# Fitting a nanobody to a strand edge of a PEGA domain

An exposed β-strand offers backbone hydrogen bonds, but a binder must compete with water for them while fitting the side chains on either side. On this PEGA domain-containing protein, those side chains mix small hydrophobic patches with polar and acidic groups.

Target sequence: MPIYAIVEDDGTISRVHSTPDLYVEASPDVTDATHYYDRDSREIREKLPAEVSASVDGLTITLVGVPVGALVDIRGHRQQAESDTLTVEVDAPGQYDIRVHGVPRYLDAALTVEV

Starting nanobody: QVQLVESGGGLVQAGDSLRLSCAASGRTFSLGAMAWFRQAPGKEREFVAAINWNSDFTYYADSVRGRFTISKDNAKNTVNLRMNSLKSEDTAIYYCAALRRRPFYFLDRESSYDYWGQGTQVTVSS

A model of the two together, with the target as the first chain:
């Protein structure tokens, strides 16, 4: 049961860190999957849900509301969102399973889109 | 309308394995995904694992990844959760959930799920 969170430069909470920059007192309920360190408020906060929505036009999937900087995994390919919108071209109709992750203040998300 | 019935819960020792099963009946051809959630005493219900009904995609909460395996049998309308290396922290009521097929949905959010079972208790003693 961790009493202290190890905080990475990007606000990620780590349980094990070979080069610790910051230790912050934390309640037992804090985990790296549910919380992050907000350097502006100097508090550990709950992660926010990503409010991603998807639309399809032909073989084009458009994701909006993507946390900027998030990693988006689709069918074994990983792409980083440089804005809150990510457009993906696929080569066939079908069911596409997408992970959105890698931004500390946002919960990871898993969604499925039908093309 | 879909009905879900869980089975396989019980009392086990830490380090043991246990297999939960969820049988779906009714309009099961309309399903998009099935999932397991759990609720430990004094805690909010949390996501455990999900599987798409029309693909082989699986997704796991970080706390169970590598220890739990979700699987399905579309012909039998069942979803299973094989739980290995159980810890006392896994003690909870486990709920089976299912969602209707639609153009997009989150696999790991409680609000995505339309149908819920009554739950089955898993207790892990040390």
């Amino acid at each position: 049961m961790p009493i202290y969170a190890i905080v990475e430069d990007d606000g990620t909470i780590s349980r094990v860190h070979s080069t610790p920059d910051l230790y912050v007192e934390a309640s037992p309920d804090v985990t790296d999957a549910t919380h992050y360190y907000d350097r502006d408020s100097r508090e550990i906060r709950e992660k926010l849900p990503a409010e991603v929505s998807a639309s399809v036009d032909g073989l084009t999937i458009t994701l909006v509301g993507v946390p900027v900087g998030a990693l988006v995994d689709i069918r074994g390919h990983r792409q980083q969102a440089e804005s809150d919108t990510l457009t993906v071209e696929v080569d066939a109709p079908g069911q596409y399973d997408i992970r959105v992750h890698g931004v500390p203040r946002y919960l990871d998300a898993a969604l499925t889109v039908e093309v | 309308q879909v009905q879900l019935v869980e089975s396989g819960g019980g009392l086990v020792q830490a380090g043991d394995s246990l297999r939960l099963s969820c049988a779906a009946s009714g309009r099961t051809f309309s399903l998009g995904a099935m999932a397991w959630f759990r609720q430990a005493p004094g805690k909010e219900r949390e996501f455990v694992a999900a599987i798409n009904w029309n693909s082989d995609f699986t997704y796991y909460a970080d706390s169970v990844r590598g220890r739990f395996t979700i699987s399905k049998d579309n012909a039998k309308n069942t979803v299973n959760l094989r739980m290995n290396s159980l810890k006392s922290e896994d003690t909870a009521i486990y709920y089976c959930a299912a969602l209707r097929r639609r153009p997009f949905y989150f696999l790991d959010r409680e609000s995505s799920y339309d149908y819920w079972g009554q739950g089955t208790q898993v207790t892990v003693s040390s």

All structures and binding effects here are computed, and none is measured. Numbering is sequential along each chain and follows no antibody scheme.

In the starting model, the binder's CDR3 runs along a target strand, with binder P103, Y105 and L107 forming backbone hydrogen bonds to target E114, T112 and A110, respectively. CDR2 lies beside target Q95, D97 and R99. Each mutant is compared with the parent sequence, meaning the best design so far.

## 1. F104G

F104G is predicted to be damaging. In the parent, this CDR3 phenylalanine rests against target S53, A54 and L111, whereas the mutant cannot be placed reliably. Glycine probably leaves that patch uncovered and loosens the loop.

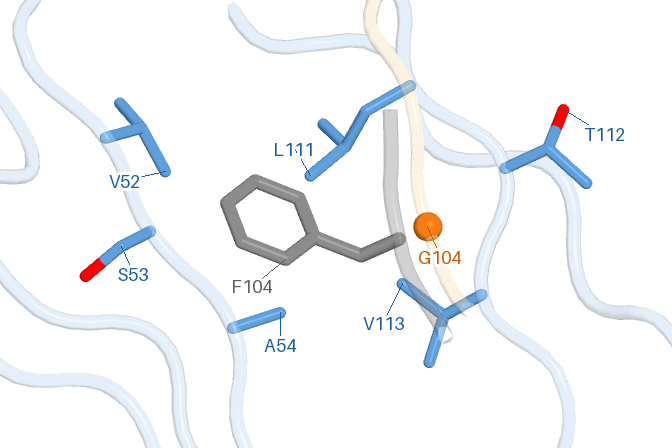
F104G beside target V52, S53, A54 and L111 to V113, with the old side chain gray, the new one orange and target residues blue. In every panel, a dashed line is a polar contact in that particular model; a bond that most other predictions lack is treated as absent in the text.

## 2. S55Q

The CDR2 substitution S55Q is also predicted to be damaging. The serine only grazes target Q95 and D97, yet glutamine leaves the binding geometry uncertain. A longer side chain may not fit here.

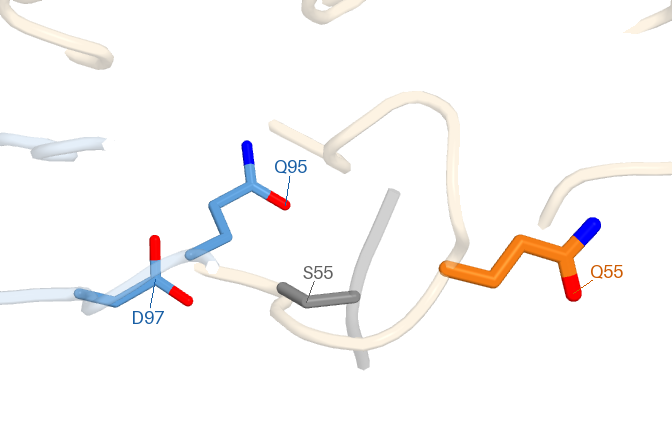
S55Q near target Q95 and D97.

## 3. S55G

For S55G, the predicted effect is again damaging. The light contact with target Q95 and D97 gives way to a poorly defined complex. Crowding cannot explain a loss with glycine, so serine may offer a useful combination of small size, a hydroxyl and backbone restraint.

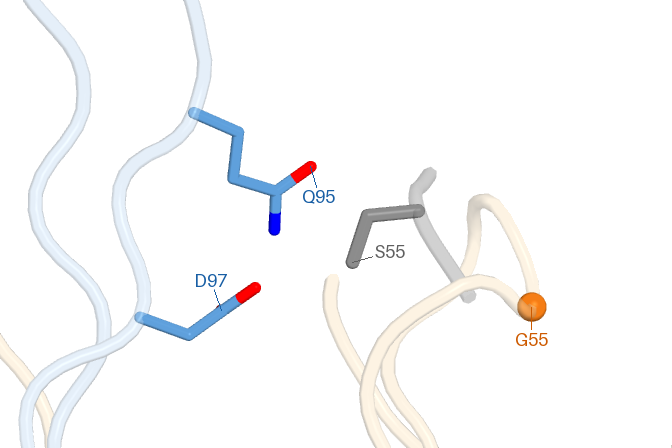
S55G laid onto the parent's pose, with target Q95 and D97.

## 4. F104L

Back in CDR3, F104L is predicted to be damaging. Leucine keeps a hydrophobic group at the position facing target S53, A54 and L111, but no dependable arrangement emerges. This patch seems to prefer a broad, flat ring.

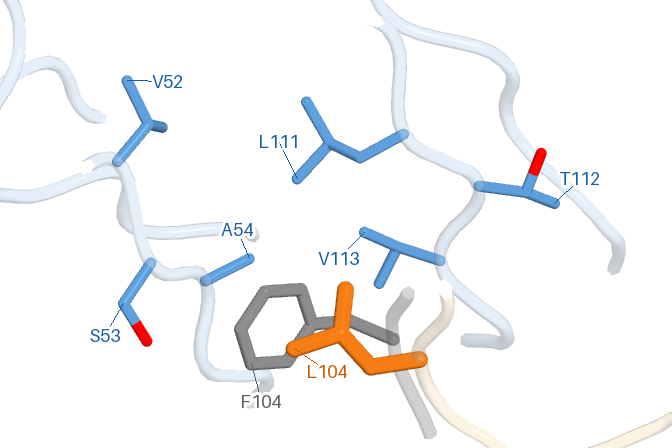
F104L with target V52 to A54 and L111 to V113.

## 5. R101K, Y105V and F106Q

Together, R101K, Y105V and F106Q are predicted to be damaging. In the parent's CDR3, R101 forms a salt bridge with target E114, Y105 lies on target T112 and hydrogen-bonds to Q95, and F106 covers target V52, A109 and L111. The mutant's placement is uncertain. Losing aromatic surface is a plausible cause, although no single substitution can be blamed.

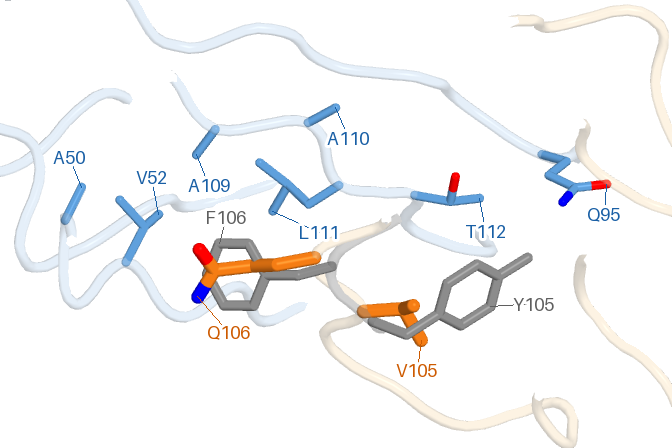
F106Q and Y105V laid onto the parent's pose, with target residues including V52, Q95, L111 and T112.

## 6. R102Y

The model predicts R102Y to be damaging. This CDR3 arginine only brushes target E114, and the mutant has no trustworthy pose, so contacts explain little. Positive charge may help near this acidic residue.

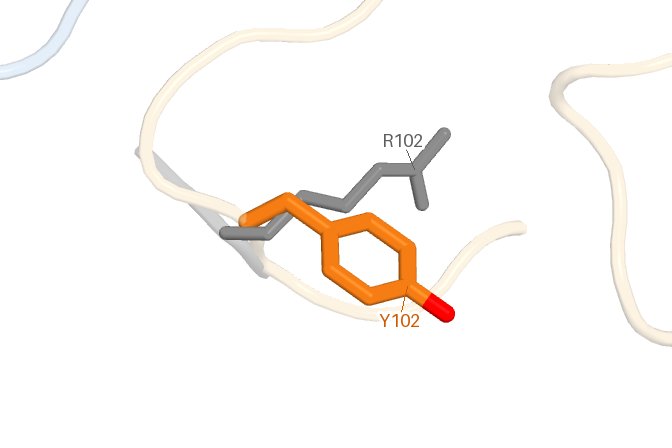
R102Y, with no target residue close enough to be drawn.

## 7. R102T, F104Y and Y105P

Combining R102T, F104Y and Y105P is predicted to be severely damaging. In the parent, binder R102 is near target E114, binder F104 covers the patch around target A54, and binder Y105 pairs with the backbone of target T112. No clear complex forms in the mutant model. Proline lacks an amide hydrogen and could disrupt strand pairing, but its effect is not isolated.

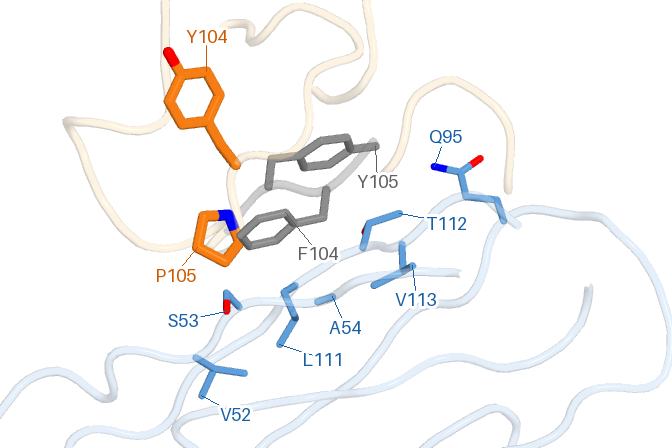
F104Y and Y105P laid onto the parent's pose, with target V52 to A54, Q95 and L111 to V113.

## 8. P103Y

A damaging effect is predicted for P103Y. The CDR3 proline bonds through its backbone to target E114, and with tyrosine the interface becomes ill defined. A bulky ring may disturb this end of the paired strand.

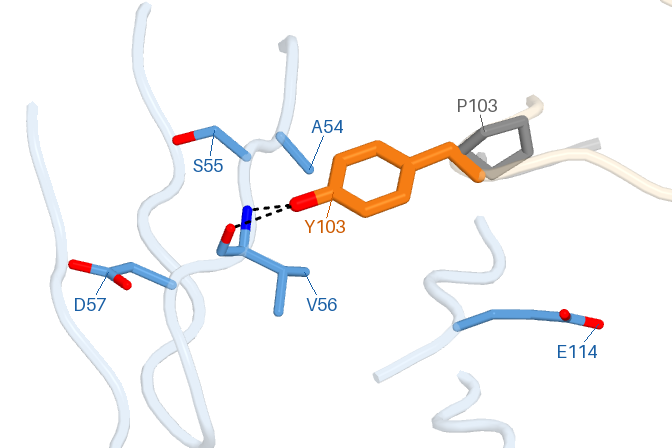
P103Y among target A54 to D57 and E114.

## 9. N54Q, P103K and F106W

N54Q, P103K and F106W together are predicted to be tolerated, with essentially no change. In CDR2, Q54 lies against target Q95, which asparagine hardly reaches. In CDR3, K103 retains the backbone bond to target E114, and W106 adds target A50 and A110 to the surface that phenylalanine covers. The extra contact brings no net benefit, and the starting design remains the parent sequence.

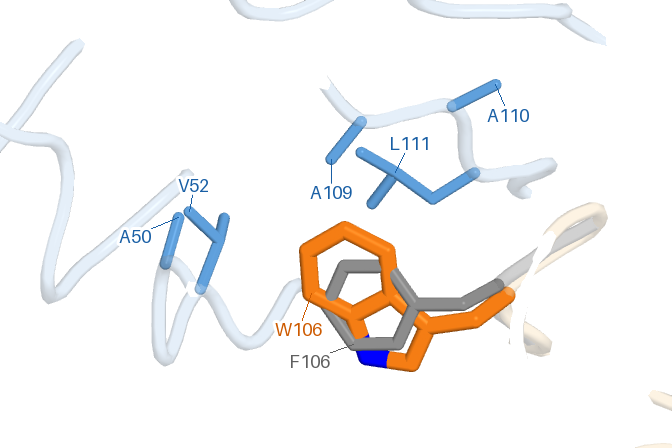
F106W with target A50, V52 and A109 to L111.

## 10. D108N

The CDR3 substitution D108N is predicted to be strongly advantageous. Binder D108 simply rests on target A109. Asparagine keeps that contact, extends it to A110, and hydrogen-bonds to the backbone of target D108 and A110.

The two side chains are almost the same size, but an amide can donate hydrogen bonds where a carboxylate cannot. Removing a negative charge near the target's own D108 probably helps too. This mutant becomes the parent sequence.

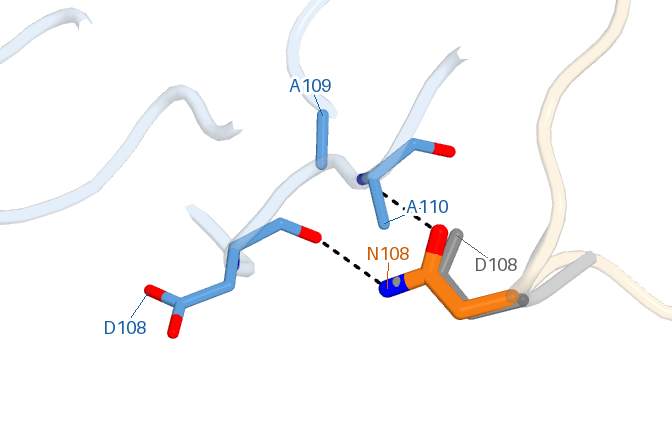
Binder D108N beside target D108, A109 and A110.

## 11. S55H

On the new parent, S55H is predicted to be highly damaging. Serine sits at the fringe of target Q95 and D97, and the histidine mutant cannot be positioned with confidence. Alongside the glutamine and glycine results, this suggests a specific preference for serine that its sparse contacts do not reveal.

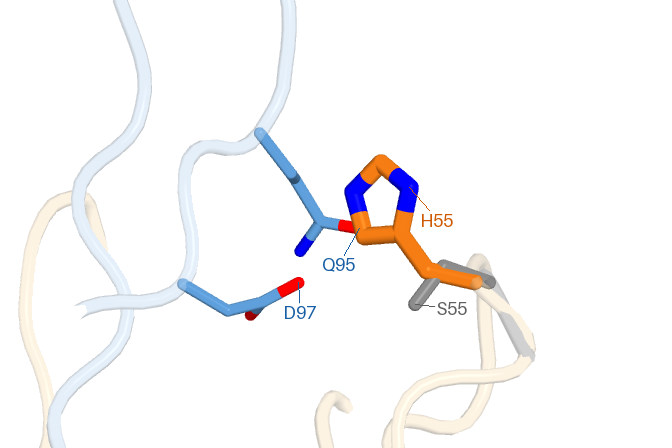
S55H laid onto the parent's pose, near target Q95 and D97.

## 12. R102K, F104Y and F106Y

As a set, R102K, F104Y and F106Y are predicted to be advantageous. Binder K102 preserves the positive charge and marginal contact with target E114. Binder Y104 covers target S53, A54, L111 and V113, as phenylalanine does in the current parent. Binder Y106 stays on target V52, A109 and L111 and gains a hydrogen bond to the V52 backbone. Elsewhere, binder N52 settles against target T112, while binder L107 loses its packing against target A110.

Keeping the rings while adding a polar bond may explain the gain, though the credit belongs to the group. All three substitutions are carried forward.

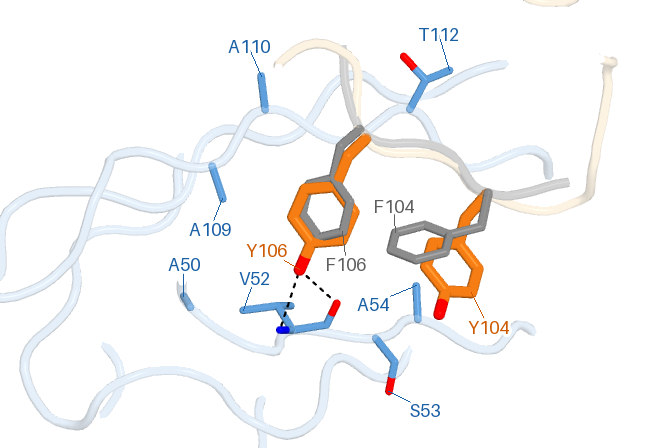
F104Y and F106Y with target A50, V52 to A54, A109, A110 and T112.

## 13. P103R

P103R is predicted to be tolerated, roughly matching the parent. Arginine keeps the backbone pairing with target E114, adds a hydrogen bond to that residue's backbone, and lies against target V56 and E114. The cost of ordering a flexible side chain may offset these contacts. The parent retains proline.

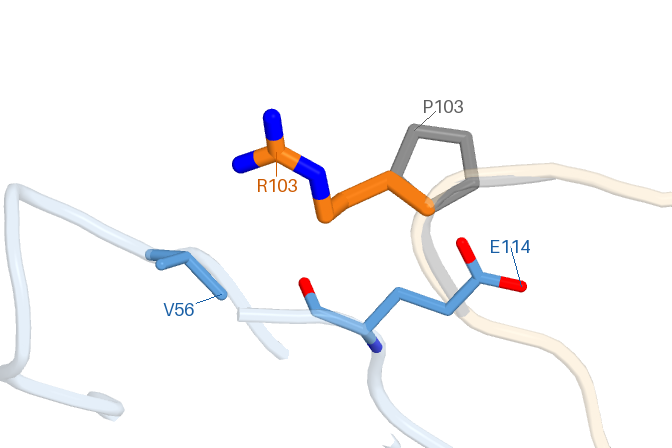
P103R beside target V56 and E114.

## 14. P103W

At the same position, P103W is predicted to be very damaging. The parent's backbone link to target E114 can no longer be assessed, because the mutant's pose is unreliable. Since lysine (in combination) and arginine are accommodated, the difficulty with tyrosine and tryptophan is probably their rigid bulk.

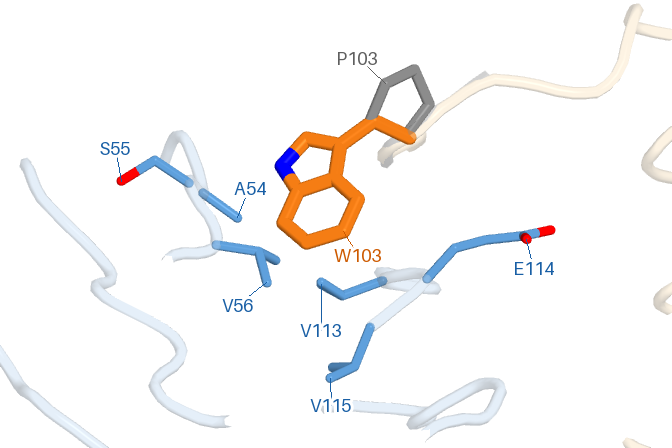
P103W laid onto the parent's pose, with target A54 to V56 and V113 to V115.

## 15. N52K

The prediction for N52K is severely damaging. This CDR2 asparagine hydrogen-bonds to target D97 and T112 and fits against the latter, while lysine yields no convincing complex. Although its charge complements target D97, lysine is probably too long to reproduce the compact amide bridge.

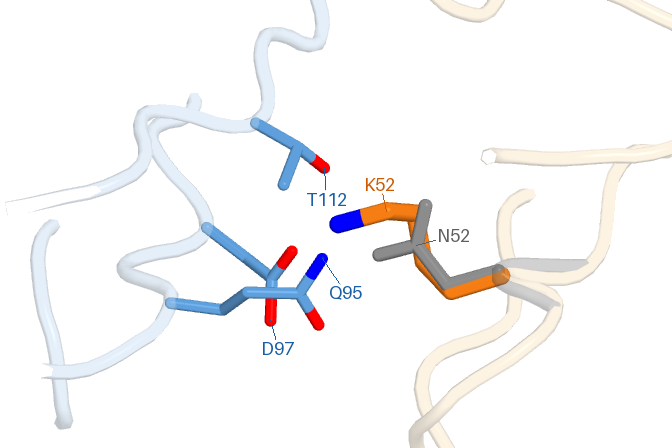
N52K laid onto the parent's pose, with target Q95, D97 and T112.

## 16. R109Y

In CDR3, R109Y is predicted to be advantageous. Arginine hydrogen-bonds to the backbone of target A50 and forms a salt bridge with target E51. Tyrosine gives up the salt bridge, keeps a bond to that backbone, and nestles against target P49, A50, L107 and A109.

Ring packing appears to be worth more here than the ion pair, even though binder framework E44 now approaches the like-charged target E46. The substitution is kept.

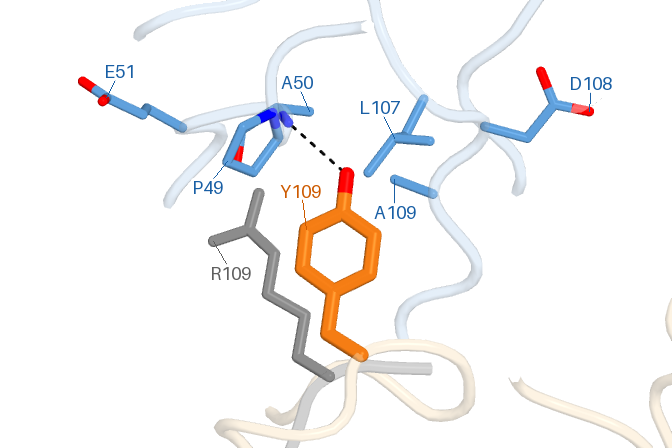
R109Y among target P49 to E51 and L107 to A109.

## The resulting design

The best design carries R102K, F104Y, F106Y, D108N and R109Y. It is predicted to be far better than the starting nanobody, and its interface is modelled with confidence.

Final sequence: QVQLVESGGGLVQAGDSLRLSCAASGRTFSLGAMAWFRQAPGKEREFVAAINWNSDFTYYADSVRGRFTISKDNAKNTVNLRMNSLKSEDTAIYYCAALRRKPYYYLNYESSYDYWGQGTQVTVSS

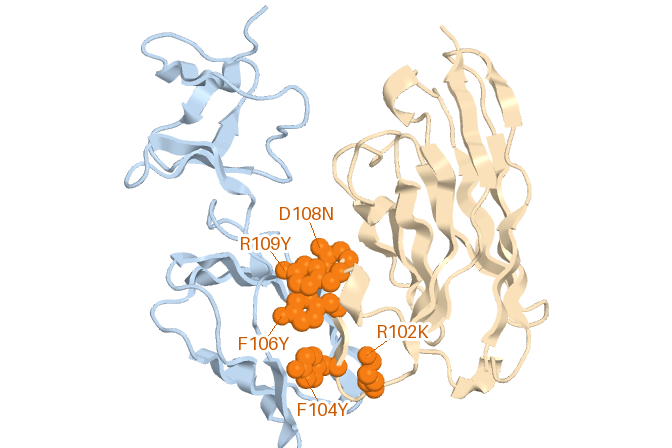
The whole final complex, with the target pale blue, the binder pale orange and side chains that differ from the start as orange spheres.

## What this target wants from a binder

The predictions favor a CDR3 that pairs with the target strand through the backbone of binder positions 103, 105 and 107. Around that pairing, they favor aromatic rings at binder 104, 106 and 109, with the tyrosines at 106 and 109 also bonding to target backbone. The clearest single gain comes from a neutral amide in place of aspartate at binder 108.

In supporting roles, the preferred binder keeps R101 and a positive residue at 102 near target E114, and Y105 over target T112. Its CDR2 stays compact and polar: N52 bridges target D97 and T112, and S55 hydrogen-bonds to target Q95 in the final model.

On the binder, the predictions disfavor glycine or leucine at 104, tyrosine at 102, large aromatics at 103, lysine at 52, and glycine, glutamine or histidine at 55. Proline at 105 and loss of the rings at 105 and 106 also look risky, although they appear only in combinations. Added contact alone does not ensure better predicted binding, and the favored side chains tend to keep their packing while satisfying the target's exposed backbone.